The target is CoA pyrophosphatase from unclassified Candidatus Bathyarchaeota.

Target sequence: MRNHKINELVRALKSFSTEQEANAAVAILLKPDNRDLDVLFVKRAENPRDPWSGQIALPGGKSSPKDRSLKDTVFREVLEETGINLLERCRFLGVTPALRSRLHPEIRILPFIFLLQHEPIIRLNINELERYYWIPIKDLIINERVTRLKPGIRPAFIIGDIKIWGLTYRILKAFFNALGVSRRRNRVSSI

Starting minibinder: MTEKEKEKKEIFKAFEALEVLFTKFEDEYFKHEDKASKEFKKSFSKLQRTFNYSHFAYLDLKK

Structure prediction before any mutation:
Amino acid sequence: MRNHKINELVRALKSFSTEQEANAAVAILLKPDNRDLDVLFVKRAENPRDPWSGQIALPGGKSSPKDRSLKDTVFREVLEETGINLLERCRFLGVTPALRSRLHPEIRILPFIFLLQHEPIIRLNINELERYYWIPIKDLIINERVTRLKPGIRPAFIIGDIKIWGLTYRILKAFFNALGVSRRRNRVSSI
Amino acid sequence: MTEKEKEKKEIFKAFEALEVLFTKFEDEYFKHEDKASKEFKKSFSKLQRTFNYSHFAYLDLKK
Repeated sequence: MRNHKINELVRALKSFSTEQEANAAVAILLKPDNRDLDVLFVKRAENPRDPWSGQIALPGGKSSPKDRSLKDTVFREVLEETGINLLERCRFLGVTPALRSRLHPEIRILPFIFLLQHEPIIRLNINELERYYWIPIKDLIINERVTRLKPGIRPAFIIGDIKIWGLTYRILKAFFNALGVSRRRNRVSSI
Repeated sequence: MTEKEKEKKEIFKAFEALEVLFTKFEDEYFKHEDKASKEFKKSFSKLQRTFNYSHFAYLDLKK
């Protein structure tokens, strides 16, 4: 079951290039769990200088002058933030199209997709991150809705107290669209 | 379709075939990893890392 889903995912991602114009990278880290794939999210620490303070995000960050490419950026940022070494026991699956931040349009983010082939030991950088979550893809899909949030009416994934909206929502939505898996395409939301 | 686009398509098809076989190998490796020798584990780790870098390179050819 998992291998067929992985093959379909890799095939869907084949049309996208890592050489897209971007200056930041994030990782969609997939972990097998029973019959599904879980995605790693992090909660950003409260920081008045951070435009995304306290939000649920994917691991990642801006490129550094010492990075030779965005793949080096995503390896470095994921390791620094979570302790996960993407060079080991991990399969690279591809990328999705780069997206601009609406809040900071000069930031273009390239999402990288990886499959983790073991249970990672997560060691959060508590200076930057408050906590982490593993969320099944199916739970994201069935909990997509349009709702009122602090910045107004927004589409989001809402699972209990976890609210994934804004840039992170758009990145995940693009990933699900690349897979051909979207609850919105199958029915009209009443929310 | 240009000649360069035809050559890229052939490389893409070859990589996709290799990817299917490599995925099958990975699956068998991880099922039996606890029984693998230290040398085999080290060799597999290098192979998987090299395959990931080849995948990055393969995607770069699509430009």

All structures and binding changes here are computed predictions, not measurements.

The first mutant is Glu19Trp+Phe56Arg. Binder Glu19 touches target Val10 and salt-bridges Arg91, while binder Phe56 sits among target Thr18, Lys71, Phe75, Phe92, Phe112 and Phe114. In this mutant, predicted recognition of the target is far poorer than for the starting design. No reliable binding mode emerges. Burying a charge in an aromatic patch is plausibly costly, but so is giving up a salt bridge.

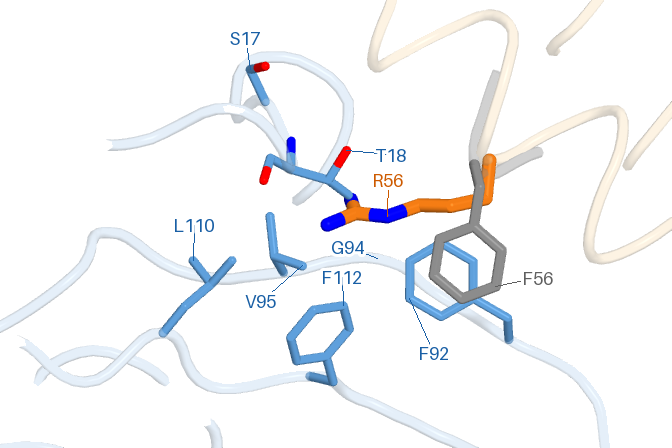
Phe56Arg overlaid on the earlier pose near target Phe92 and Phe112, with the old side chain gray, the new orange and target residues blue. These views use one predicted model apiece and draw its polar contacts as dashes; the discussion ignores those that don't recur across predictions.

Thr23Asn+Phe30Leu changes two helix 1 residues: Thr23 hydrogen-bonds to target Arg91, and Phe30 rests against target Gln117. Seemingly, predicted affinity is about the same, so the starting design remains the current lead. Asn23 both bonds to and packs against target Arg91, and Leu30 still reaches target Gln117. The mutations could be neutral or could cancel out.

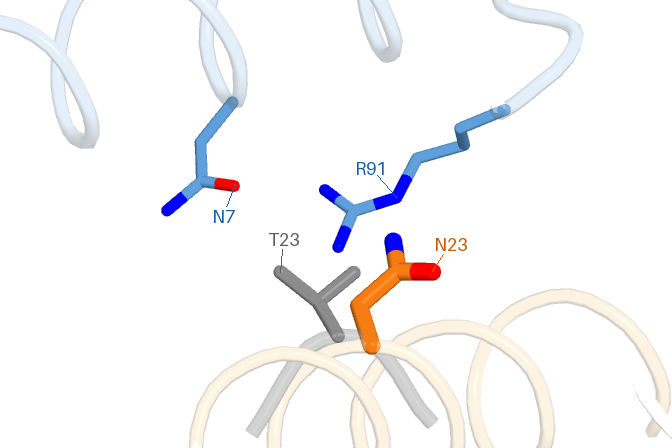
Thr23Asn beside target Asn7 and Arg91.

Glu26Tyr replaces a helix 1 carboxylate that salt-bridges target Arg91 and hydrogen-bonds to target Gln117. Its computed affinity probably sinks far below the current lead's. The binder cannot be placed with confidence, perhaps because tyrosine adds bulk and cannot supply the charge.

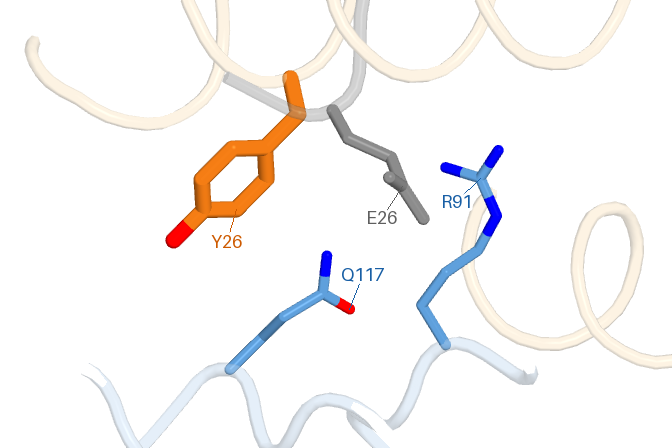
Glu26Tyr on the earlier pose, with target Arg91 and Gln117.

Phe51Asp+Asp60Asn alters helix 2, where Phe51 leans on target Arg91, and Asp60 hydrogen-bonds to target Thr18 beside the target's like-charged Glu19. Introduced into the binder, the pair gives a predicted affinity that is severely compromised. There is no dependable complex to inspect. Any relief of repulsion at position 60 appears outweighed, though neither mutation is isolated.

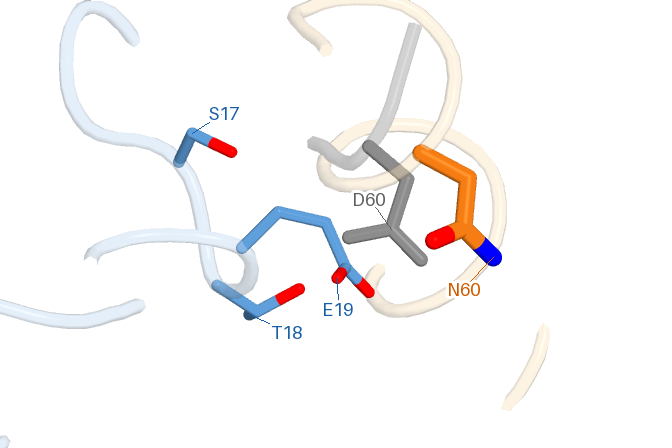
Asp60Asn on the earlier pose, with target Ser17, Thr18 and Glu19.

Glu26Tyr+Leu59Tyr again replaces the partner of target Arg91 and Gln117, along with a helix 2 leucine touching target Lys14, Thr18 and Phe92. We'd expect binding to be much weaker than the current lead's. No convincing pose appears. Glu26Tyr did that alone, so this says little about Tyr59.

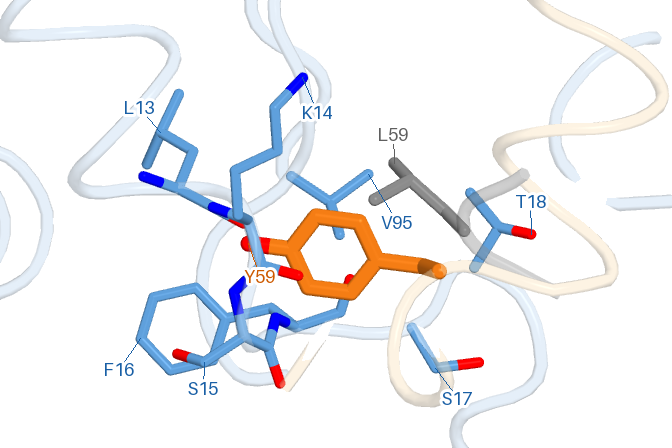
Leu59Tyr on the earlier pose, near target Lys14 and Thr18.

In Glu16Gln+Gln48His, helix 1's Glu16 touches target Lys14, while helix 2's Gln48 hydrogen-bonds to target Gln117 and the backbone of target Arg89 and Cys90. The predicted effect on affinity is detrimental. Gln16 only grazes target Lys14. His48 keeps the bond to target Gln117 but trades the backbone bonds for packing. A rigid polar ring may fit poorly here, or the reduced lysine contact may matter.

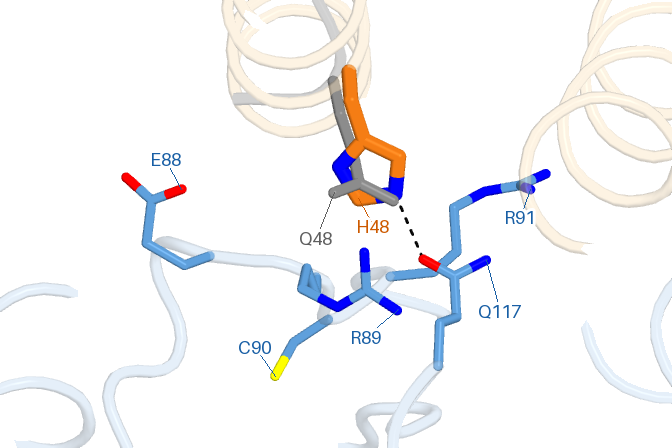
Gln48His with target Arg89, Cys90 and Gln117.

Thr23Asn alone changes the threonine bonded to target Arg91. In this mutant, modelled recognition of the target is better, and it becomes the current lead. Asn23 keeps the hydrogen bond and adds packing, while binder Asp27 gains a salt bridge to the same arginine. The longer amide seems to suit this polar cluster. It also follows that Phe30Leu probably cancelled the benefit earlier.

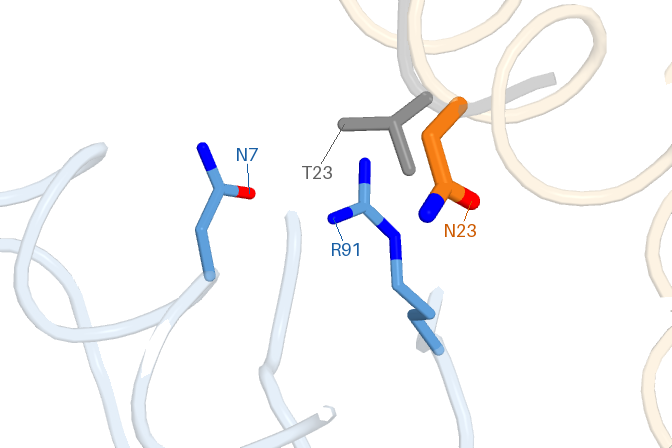
Thr23Asn with target Asn7 and Arg91.

Next is Phe30Tyr+Arg49Phe. Phe30 now touches target Arg89 and Gln117, and helix 2's Arg49 salt-bridges target Glu88 and bonds to the backbone of target Leu87. Predicted affinity seems lower than the current lead's. Tyr30 keeps only target Gln117, and Phe49 merely rests on target Leu87. Losing the arginine's polar contacts is a reasonable explanation, though the tyrosine may contribute.

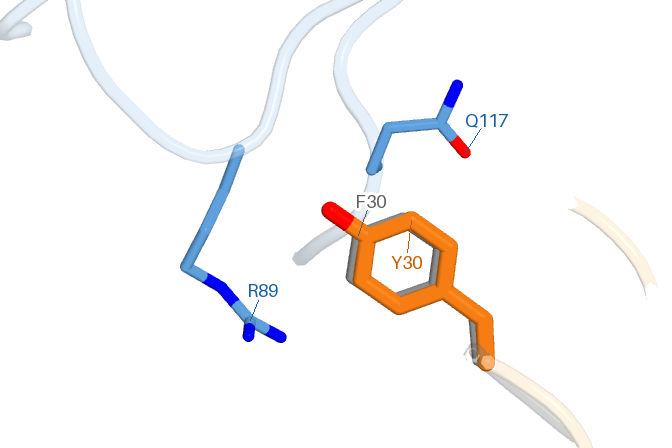
Phe30Tyr with target Arg89 and Gln117.

Phe12Ile+Gln48Leu changes a helix 1 residue with no persistent target contact and the glutamine bonded to target Arg89, Cys90 and Gln117. Its computed affinity probably rises above the current lead's, and both mutations carry forward. Leu48 lies against target Arg89 and Arg91, and the latter gains contacts with binder Glu19 and Phe22. The glutamine's hydrogen bonds look dispensable. Leucine may suit the arginines' aliphatic stems better than histidine does, but an indirect effect of Ile12 remains possible.

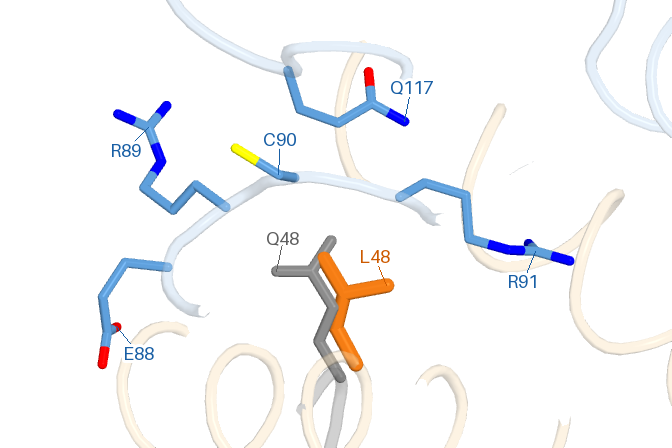
Gln48Leu with target Arg89, Cys90, Arg91 and Gln117.

In Tyr53Phe+Lys63Asn, the helix 2 tyrosine contacts target Lys71, Phe75 and Leu87, and the terminal lysine touches target Glu19. Introduced together, they give an improved predicted affinity, making this the current lead. Phe53 keeps the same neighbours, while Asn63 bonds to the backbone of target Lys14 and lies along target Ser15, Phe16 and Ser17. Removing a hydroxyl from a largely nonpolar patch could help, as could anchoring the tail.

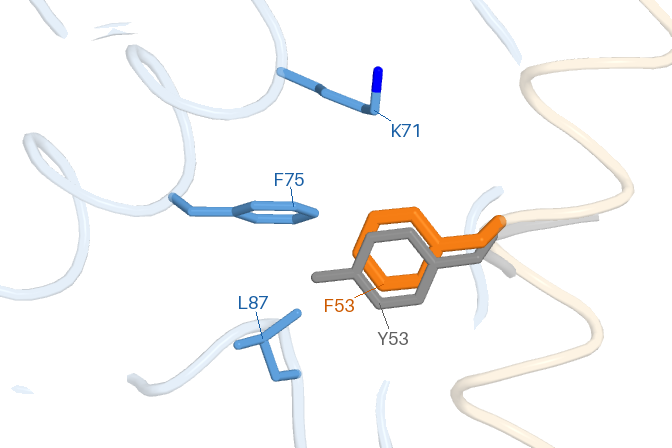
Tyr53Phe with target Lys71, Phe75 and Leu87.

Asn23Ile replaces an amide that now hydrogen-bonds to target Asn7 and Arg91 and touches target Ile6. Here we'd expect weaker binding than the current lead's. Ile23 only packs against target Asn7, and binder Glu19 and His55 lose touch with target Val10. The position apparently needs hydrogen bonding, which isoleucine's side chain cannot offer.

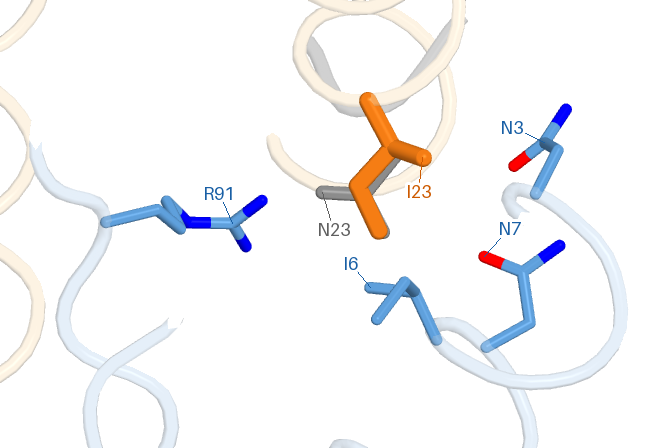
Asn23Ile with target Asn3, Ile6, Asn7 and Arg91.

Arg49Lys+Lys62Leu changes the arginine bonded to target Leu87 and Glu88, plus a lysine at the end of helix 2 touching target Lys14. The computed effect on affinity is strongly detrimental. Leu62 keeps its contact, but Lys49 loses both polar interactions, and binder Glu19 loses its salt bridge to target Arg91. Together with the Phe49 mutant, this suggests that the guanidinium group matters beyond its charge, although both came with a second mutation.

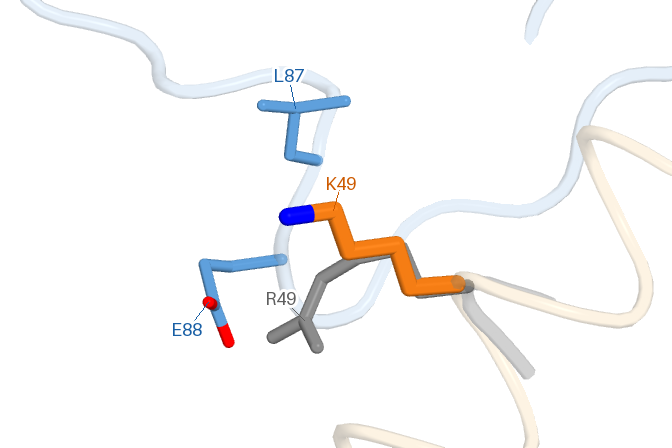
Arg49Lys with target Leu87 and Glu88.

In Glu26Asp+Asn63Ser, the glutamate engages target Arg91 and Gln117, and the asparagine lies along target Lys14 through Ser17. Predicted recognition of the target is far poorer in this mutant. No trustworthy pose results. Aspartate keeps the charge but may be too short to reach both partners, and serine could also loosen the tail.

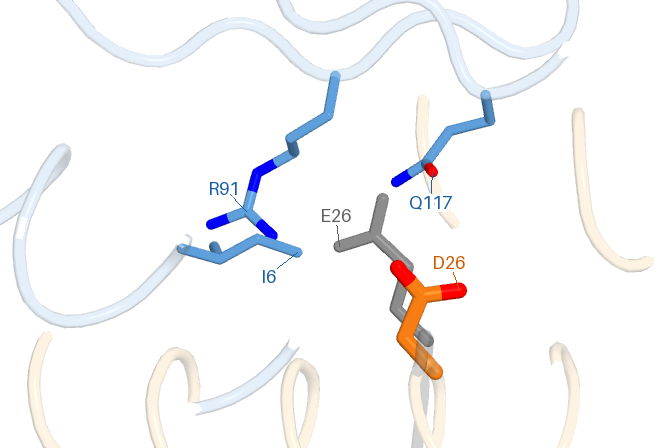
Glu26Asp on the earlier pose, with target Ile6, Arg91 and Gln117.

Glu26Arg+Leu59Met changes that same glutamate and the leucine against target Lys14, Thr18 and Phe92. Seemingly, modelled affinity is much lower than the current lead's. The binding mode is uncertain. A positive charge facing target Arg91 is the likelier culprit, given the other mutants at binder position 26, but Met59 is untested alone.

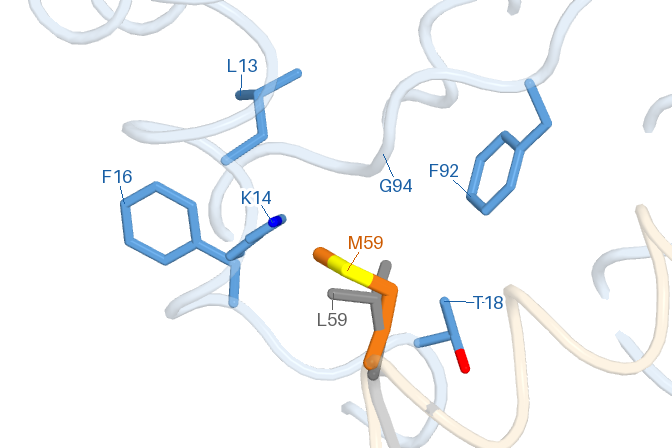
Leu59Met with target Lys14, Thr18 and Phe92.

Glu33Asp shortens the helix 1 side chain that salt-bridges target Arg89. Its predicted affinity probably falls far below the current lead's. No reliable complex is found. Lost reach is plausible, though the contacts don't explain so large an effect.

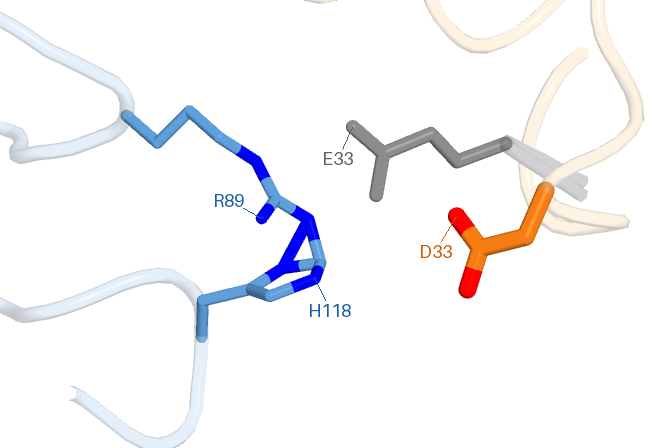
Glu33Asp on the earlier pose, with target Arg89 and His118.

Asn23Asp+Asn52Met replaces two amides: Asn23 bonds to target Asn7 and Arg91, and helix 2's Asn52 bonds to the backbone of target Cys90 and Phe92. Introduced into the binder, they leave predicted affinity badly compromised. Again the pose is unresolved. Methionine cannot reproduce those backbone bonds, and Asp23 may crowd negative charge near binder Glu19, Glu26 and Asp27. Either could be responsible.

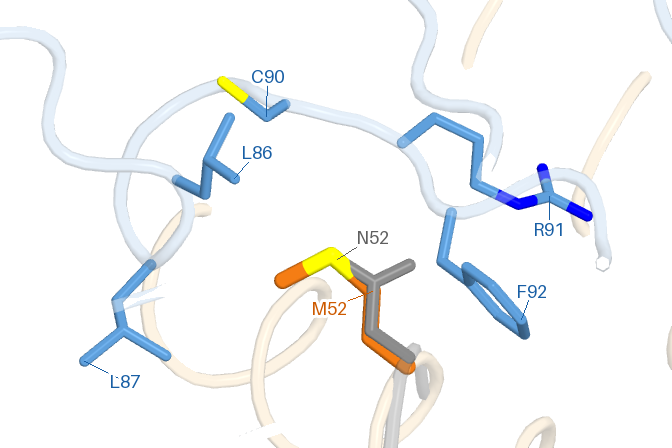
Asn52Met on the earlier pose, with target Cys90, Arg91 and Phe92.

The best design overall carries Phe12Ile+Thr23Asn+Gln48Leu+Tyr53Phe+Lys63Asn and is predicted to bind far better than the start.

Final sequence: MTEKEKEKKEIIKAFEALEVLFNKFEDEYFKHEDKASKEFKKSFSKLLRTFNFSHFAYLDLKN

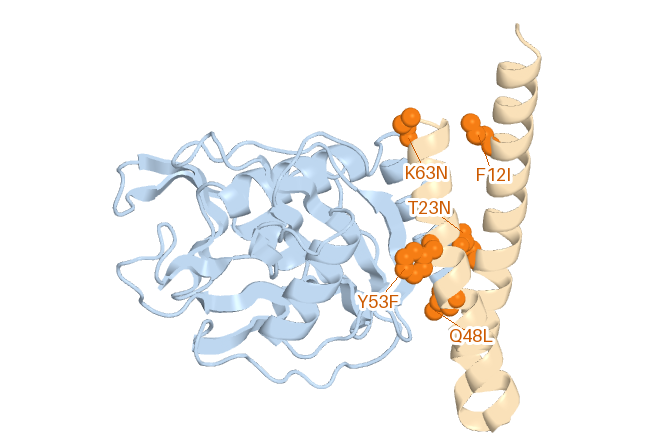
The final complex, with the target pale blue, the binder pale orange and side chains that differ from the start as orange spheres.

The predictions favor a largely polar helix 1 face built around target Arg91, served by binder Glu19, Asn23 and Glu26, with binder Glu33 reaching target Arg89. Single mutations support asparagine at 23 and glutamate at 26 and 33. Phenylalanine appears preferable to leucine at 30.

On helix 2 and the tail, the evidence comes from contacts and paired mutations. It favors binder Phe53, Phe56 and Leu59 over the patch around target Phe75 and Phe92, Leu48 and Phe51 against target arginines, and Arg49 facing target Glu88. Binder Asn52, His55 and Asn63 supply hydrogen bonds to the target backbone.

The predictions argue against replacing the binder's Phe51 or Phe56 with charges, or Asn23 or Asn52 with nonpolar side chains. They also warn against assuming that the same charge is enough: mutants carrying aspartate at 26 or 33, or lysine at 49, are all expected to bind far more weakly.